Q: A leucine on a strand of ribosome-binding factor A, from Bacillota, lies against both helices of a 67-residue minibinder. What are the sequences?

Target: MGIRQEKINEQTQRELNEIIRSVKDYRITSVLFNITAARVSKDLSVAKIYYSALPTGKNAVDIKEINKGLVSANGYIRSELAKRLNLRITPKLTFEFDNTVEKAMHIEKVLKEIDDESINKQNS

Starting binder: ENELEKFKRLFKLFKENAEGTKENYKKNGDSPEEIERFIKEYREALDKLWKFIQKLEKKLLRKKKKQ

Predicted starting complex, target first:
């Protein structure tokens, strides 16, 4: 019996989100961050991990810095993942940024600023 | 999964992670000033996302009620 891929992907996502809460690297903790999806290969050798991030205060989303933080924490993340999934061999993790929410919020913010300027000009 | 459902799901994940990160800062707790700043910044960012989601939902309701 093979392991159901969809179940493995969902469990991996859940566990990674719990693990990421314990990562202390400022390059990750300075922004809102979550794991949006995981895609683990059938042989469990590799996993593509999708993440989303949003700015906080003065901390912009800097993909280069976030990726450096993830690389720095990779050993910890993989070790914790192996424990939680009870795996003898932990998949190699690659991280990919999902900018859908950030992009949508930025576009909406720009449109709001345009609307506010129009409303102010209409007032007598 | 439509875009609104995705944003609501991601909001829940962002909120859960922010709460967990706050708890880990408290456990390892160093500067109370630094911890309070992170908590405030997380809350403000979550509020912005939630307000965006509410605006999106209202816009979709207006389209359904088109006169």
């Amino acid at each position: 019996m093979g392991i159901r891929q969809e179940k493995i992907n969902e469990q991996t996502q859940r566990e990674l989100n719990e693990i990421i809460r314990s990562v202390k690297d400022y390059r990750i903790t300075s922004v809102l961050f979550n794991i949006t999806a995981a895609r683990v290969s059938k042989d469990l050798s590799v996993a593509k991990i999708y993440y989303s991030a949003l700015p906080t205060g003065k901390n912009a989303v800097d993909i280069k810095e976030i990726n450096k933080g993830l690389v720095s924490a990779n050993g910890y993340i993989r070790s914790e993942l192996a424990k939680r999934l009870n795996l003898r061999i932990t998949p190699k993790l690659t991280f990919e940024f999902d900018n859908t929410v950030e992009k949508a919020m930025h576009i909406e913010k720009v449109l709001k600023e345009i609307d506010d300027e129009s409303i102010n000009k209409q007032n007598s | 999964e439509n875009e609104l459902e995705k944003f609501k799901r991601l909001f829940k994940l962002f909120k859960e992670n922010a709460e967990g990160t706050k708890e880990n800062y408290k456990k390892n707790g160093d500067s109370p000033e630094e911890i309070e700043r992170f908590i405030k910044e997380y809350r403000e960012a979550l509020d912005k996302l939630w307000k965006f989601i509410q605006k999106l939902e209202k816009k979709l309701l207006r389209k359904k009620k088109k006169q």

A: That leucine is the target's Leu32, contacted by Phe14 of the binder's first helix and Tyr42, Ala45 and Leu46 of its second. Every structure and binding effect here is a computational judgment of a modelled interface, and nothing is measured.

Q: What do the binder replacements K6D, E16Q and T21L do?

A: They are predicted to diminish binding sharply, leaving no reliable pose. Binder Lys6 and Glu16 originally form salt bridges with target Asp98 and Arg21, while Thr21 only grazes the target. Reversing one charge and neutralizing the other may explain it.

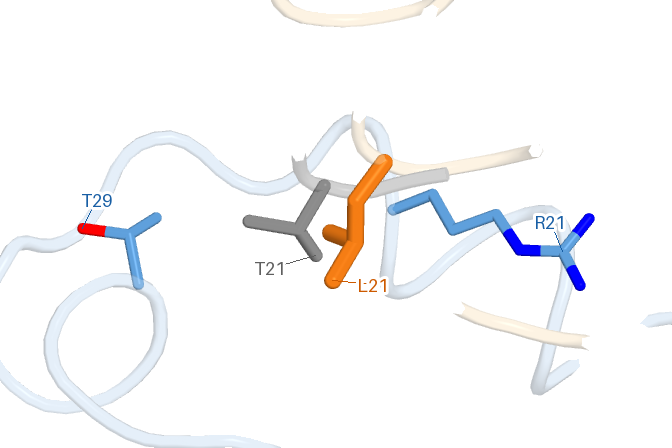
T21L near target Arg21 and Thr29, with the old side chain gray, the new one orange and target residues blue. Throughout, dashed lines are the polar contacts of just the one model drawn; a bond that most other predictions lack is treated as absent in the text.

Q: And T21D, Y25S, E41L and Y42Q?

A: Computed binding goes far down, and the binder's placement is uncertain. Its Tyr25 and Tyr42 normally hydrogen-bond to target Thr29, and Tyr42 also covers Leu32. Smaller polar side chains probably cannot supply the same reach and packing.

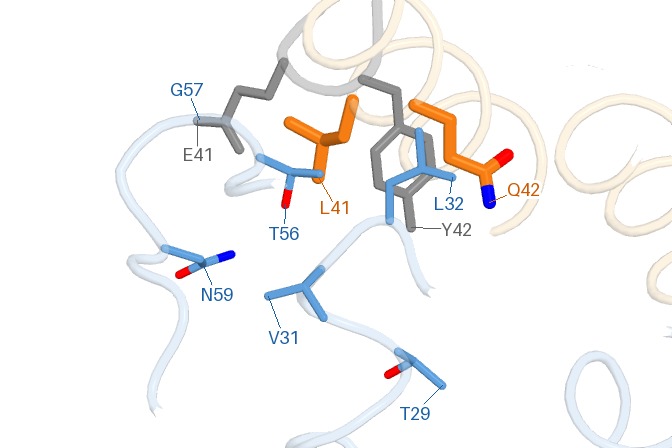
Y42Q and E41L near target Thr29, Leu32, Thr56 and Gly57.

Q: How about F14S, N17Y and Y25N?

A: This set is predicted to destabilize the complex severely, with no dependable pose. Binder Phe14 lies across the target's strands at Leu32 to Asn34 and Ser52 to Leu54. Serine would leave that surface uncovered, while tyrosine could disrupt binder Asn17's hydrogen bonds to target Asn17, Arg21 and the Phe33 backbone.

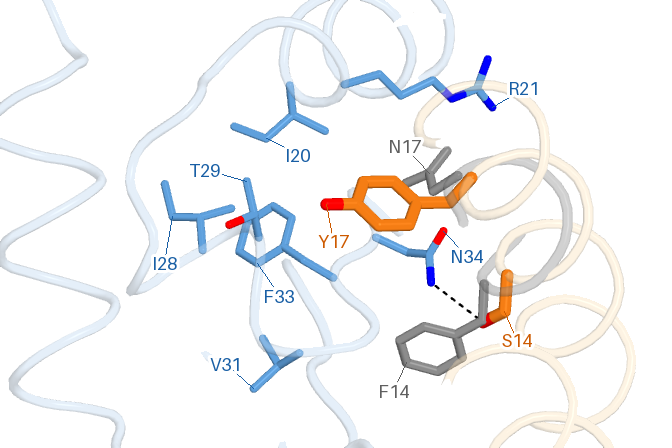
N17Y and F14S near target Arg21, Phe33 and Asn34.

Q: What happens with K6R, L10I, F14Y and N28S?

A: Computed binding drops steeply, and no trustworthy pose emerges. Binder Leu10 normally touches target Thr36 and Val101, and Asn28 hydrogen-bonds to target Lys24. The changes are modest, but an added hydroxyl at position 14 may fit poorly against the strands.

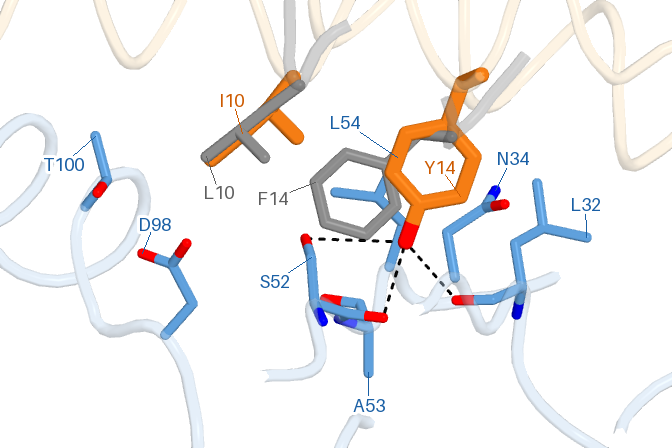
F14Y and L10I near target Leu32, Asn34, Leu54 and Asp98.

Q: What about L10K, F52M and K55P?

A: They are predicted to diminish binding greatly. The pose changes, and none of these positions keeps a steady contact. Previously, binder Phe52 lies on the target helix at Ala104, Met105 and Glu108, and Lys55 pairs with Glu108. Proline may distort the binder's helix, and lysine at 10 brings charge to a nonpolar contact.

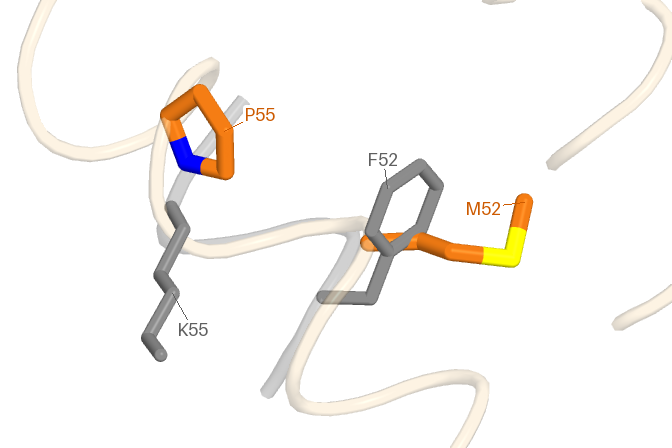
F52M and K55P, with the old binder overlaid on the new pose and no target residue near enough to draw.

Q: And N17Q with L46W?

A: Computed binding goes down heavily, without a credible pose. Glutamine keeps binder Asn17's amide but extends it, perhaps misaligning its hydrogen bonds. Tryptophan could also crowd target Leu32, where Leu46 normally rests.

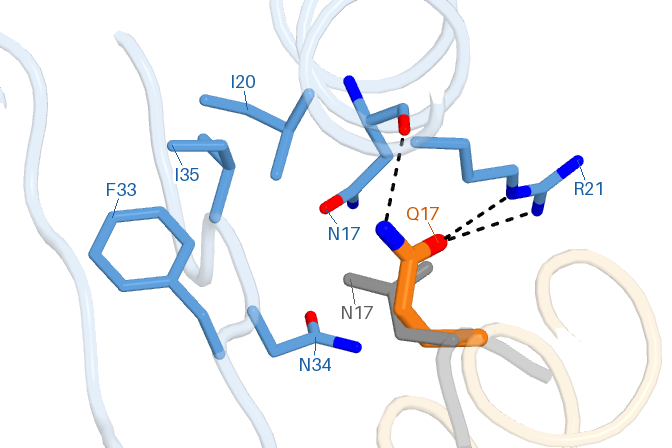
N17Q near target Asn17, Arg21 and Phe33.

Q: What comes of F7L, L13E and K55R?

A: Computed binding is about unchanged, so the starting binder remains the working design. Leu7 keeps Phe7's contacts with target Val101 and Ala104 but loses Thr100. Glu13 hydrogen-bonds to target Asn34, which leucine merely touched, and Arg55 preserves the Glu108 salt bridge. Losses elsewhere, including Glu16's bridge to target Arg21, may offset the gains.

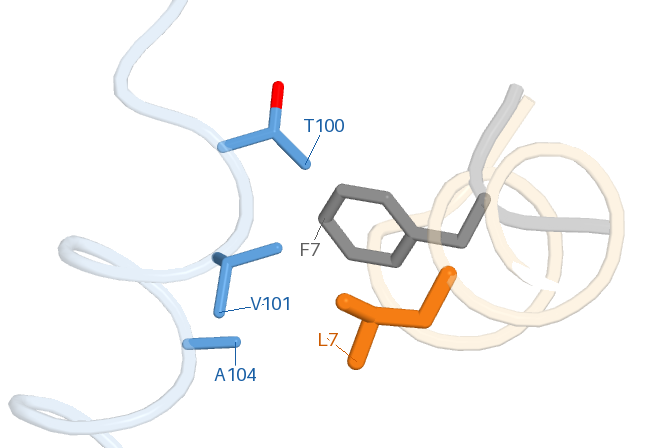
F7L beside target Thr100, Val101 and Ala104.

Q: How do K6R, E41D and K55R fare?

A: They are predicted to boost binding, and this becomes the working design. The arginines keep the salt bridges to target Asp98 and Glu108, and Arg6 adds packing on Thr100. The shorter Asp41 only brushes the target loop where glutamate touched Gly57. Arginine's broad charged tip may suit these acidic partners, but no single replacement can be credited.

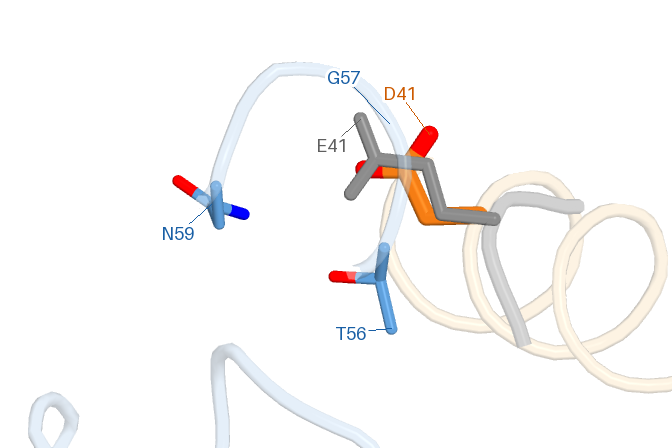
E41D near target Thr56, Gly57 and Asn59.

Q: From there, what do R6M, F14L and R55I do?

A: They are predicted to destabilize the complex strongly, leaving its arrangement unresolved. Methionine and isoleucine cannot form the arginines' salt bridges, and leucine probably covers less of the target's strands than Phe14.

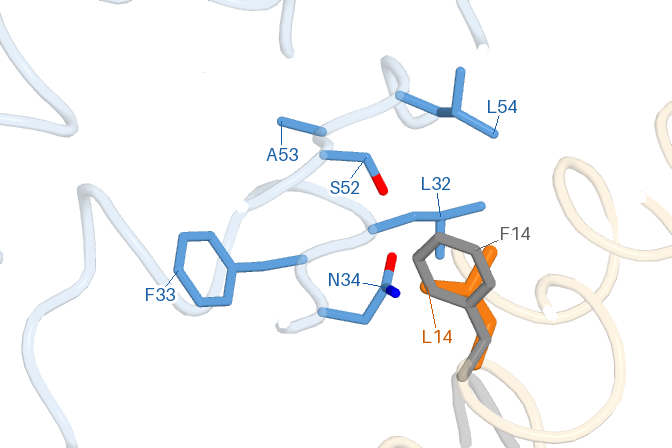
F14L against target Leu32 to Asn34 and Ser52 to Leu54.

Q: And L10M, N17L and G20E?

A: Computed binding falls a long way, with no reliable pose. Leucine cannot make binder Asn17's side-chain hydrogen bonds, and glutamate adds bulk where Gly20 skims target Arg21. Either could contribute, as could the altered fit on target Thr36 at position 10.

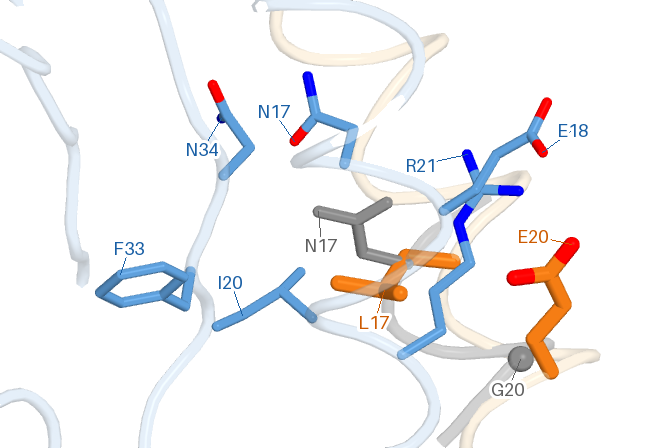
N17L and G20E overlaid on the earlier pose, near target Asn17, Arg21 and Phe33.

Q: What about L10Y with E19K?

A: Computed binding goes up, and both join the working design. Tyr10 keeps leucine's contact with target Thr36, reaches Val101 and Asp98, and hydrogen-bonds to Asp98, while binder Arg6 loses its bridge to that residue. Position 19 has no steady contact before or after, so tyrosine's ring and hydroxyl are the likelier cause, though this remains an inference.

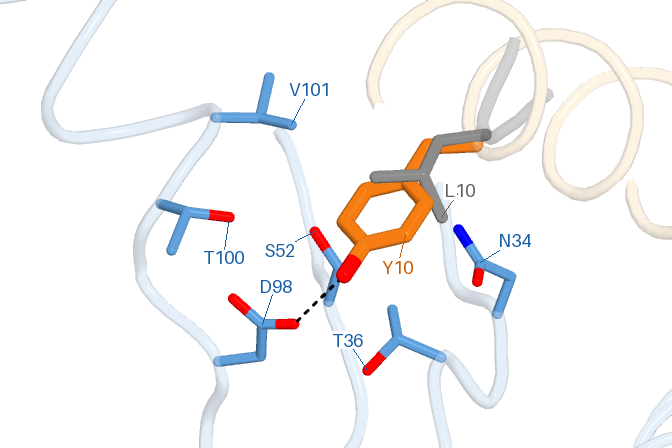
L10Y near target Thr36, Asp98 and Val101.

Q: What is the effect of N17L, D41N and K59R?

A: The design is predicted to diminish binding substantially. Leu17 packs on target Arg21, Phe33 and Asn34, but asparagine's hydrogen bonds are gone, and Asn41 loosens the contact with target Thr56. Arg59 gains packing on target Leu111 and a salt bridge to Asp115, apparently too little to compensate.

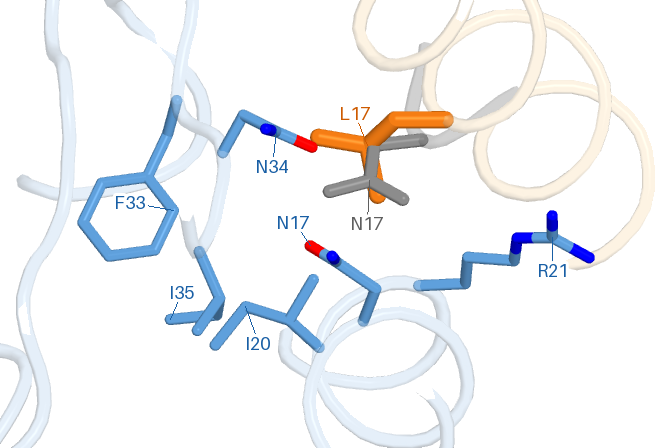
N17L near target Asn17, Arg21, Phe33 and Asn34.

Q: And F7Q, E16R and A18Q?

A: A large drop in computed binding follows, and the pose is uncertain. Glutamines put polar groups where binder Phe7 meets target Val101 and Ala104 and where Ala18 approaches Leu32. Arg16 may also repel target Arg21, glutamate's former partner.

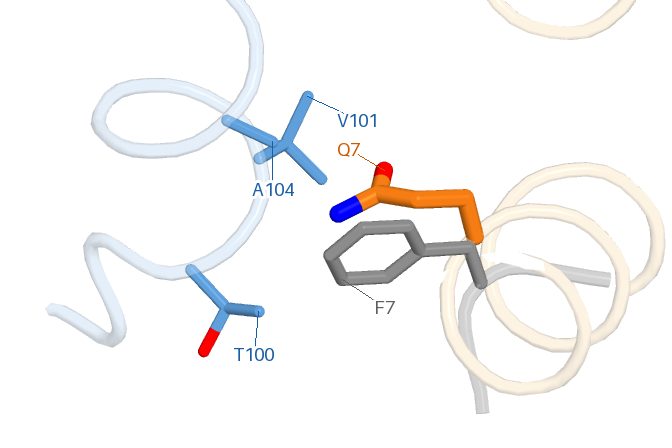
F7Q beside target Thr100, Val101 and Ala104.

Q: How about F7A, F14M, F52M and R55K?

A: Together they are predicted to destabilize the complex greatly, with no settled pose. Lysine retains the charge facing target Glu108, but the binder loses flat rings from the target's strands and helix. Small alanine and flexible methionine probably fill those spaces poorly.

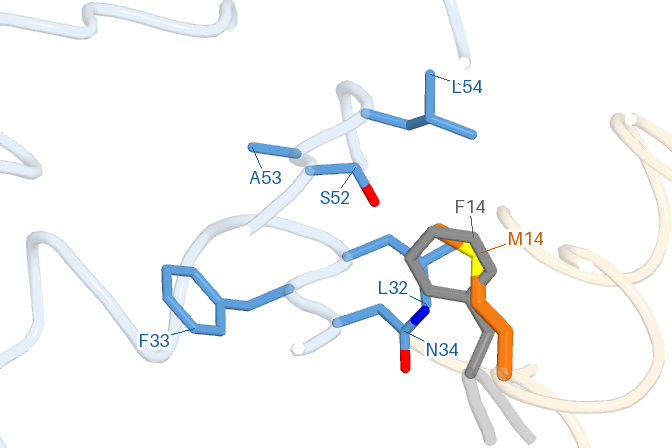
F14M against target Leu32, Phe33, Asn34 and Leu54.

Q: What do L13D, N28Q, D41L and L49E give?

A: Computed binding goes far down, and the binder cannot be placed reliably. Its Leu49 normally rests on target Leu54, a nonpolar spot where glutamate's charge could be costly. The other replacements alter contacts with target Asn34, Lys24 and Thr56, so the cause stays open.

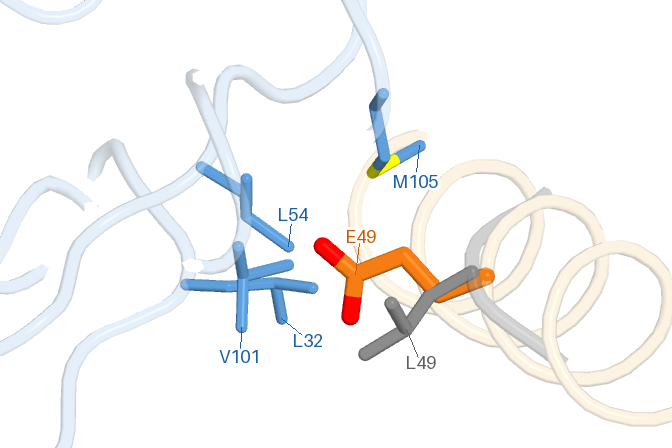
L49E overlaid on the earlier pose, near target Leu32, Leu54, Val101 and Met105.

Q: And L13E, A18I, N24Y and L49F?

A: They are predicted to stabilize the complex, and all enter the working design. Glu13 exchanges leucine's packing for hydrogen bonds to target Gln13 and Asn34. Ile18 packs on target Leu32, which alanine scarcely reached, and Phe49 extends from Leu54 to Val101. Tyr24 gives up a backbone hydrogen bond to lie on target Arg21 and Ser22, while binder Asp30 gains a bridge to target Lys24. Fuller packing and better polar pairing plausibly share the credit.

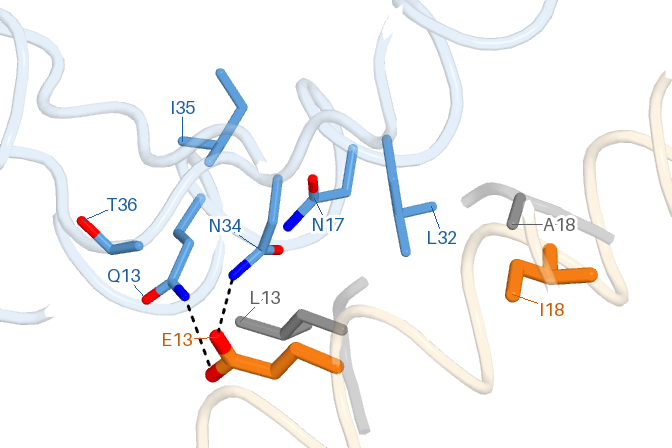
L13E and A18I near target Gln13, Leu32 and Asn34.

Q: What happens with K59L and K63Y?

A: Computed binding holds about level, and neither is kept. Leu59 packs on target Glu108 and Leu111, and Tyr63 on Leu111, where the lysines made little or no contact. The contacts do not explain why this brings no gain.

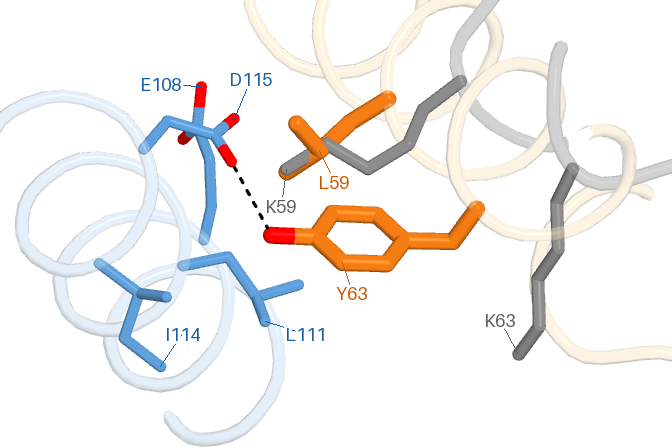
K59L and K63Y near target Glu108 and Leu111.

Q: And E16R, Y24D, Y42L and A45M?

A: These are predicted to diminish binding severely, leaving no dependable pose. Asp24 removes the ring lying on target Arg21, and Arg16 brings a like charge nearby. Leu42 cannot make tyrosine's hydrogen bond to the target's Thr29 backbone, and methionine may be too large where Ala45 meets Leu32 and Thr56.

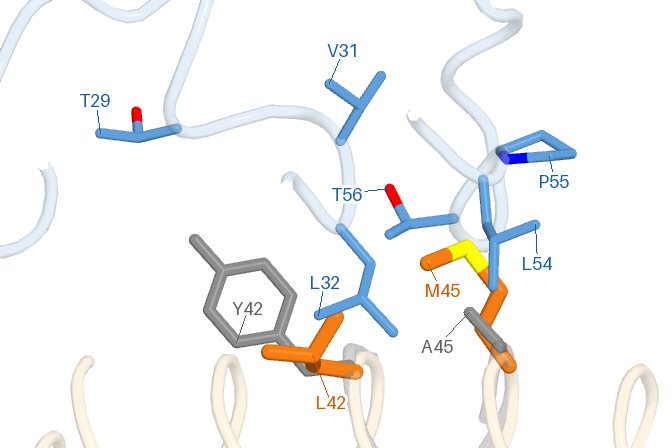
Y42L and A45M overlaid on the earlier pose, near target Thr29, Leu32 and Thr56.

Q: Which design is best overall?

A: The one combining K6R, L10Y, L13E, A18I, E19K, N24Y, E41D, L49F and K55R. Its computed binding is far above the starting binder's, and its interface is modelled with confidence.

Final binder: ENELERFKRYFKEFKENIKGTKEYYKKNGDSPEEIERFIKDYREALDKFWKFIQRLEKKLLRKKKKQ

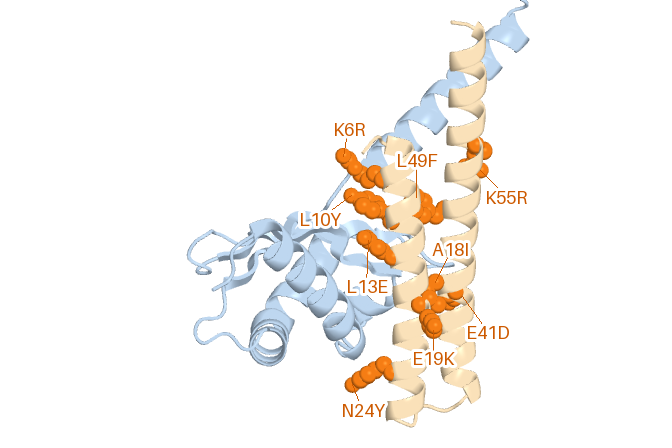
The final complex, with the target pale blue, the binder pale orange and side chains that differ from the start as orange spheres.

Q: What does this target want from a binder?

A: The predictions favor a nonpolar center: binder Phe14, Ile18, Tyr42 and a small Ala45 around target Leu32, with Phe49 on Leu54 and Val101, and Phe7 and Phe52 on the helix around Ala104. Around it, they favor matched polar groups: binder Tyr10 to target Asp98, Glu13 to Gln13 and Asn34, Asp30 to Lys24, and Arg55 to Glu108. Binder Asn17 supplies hydrogen bonds to the Phe33 backbone and nearby side chains, and Tyr24 covers target Arg21.

They argue against replacing binder Phe14, Asn17 or Tyr42, putting charge on nonpolar patches, and facing like charges together, while extra packing on target Leu111 shows no benefit. Since replacements always come in groups, these preferences are inferred from combinations.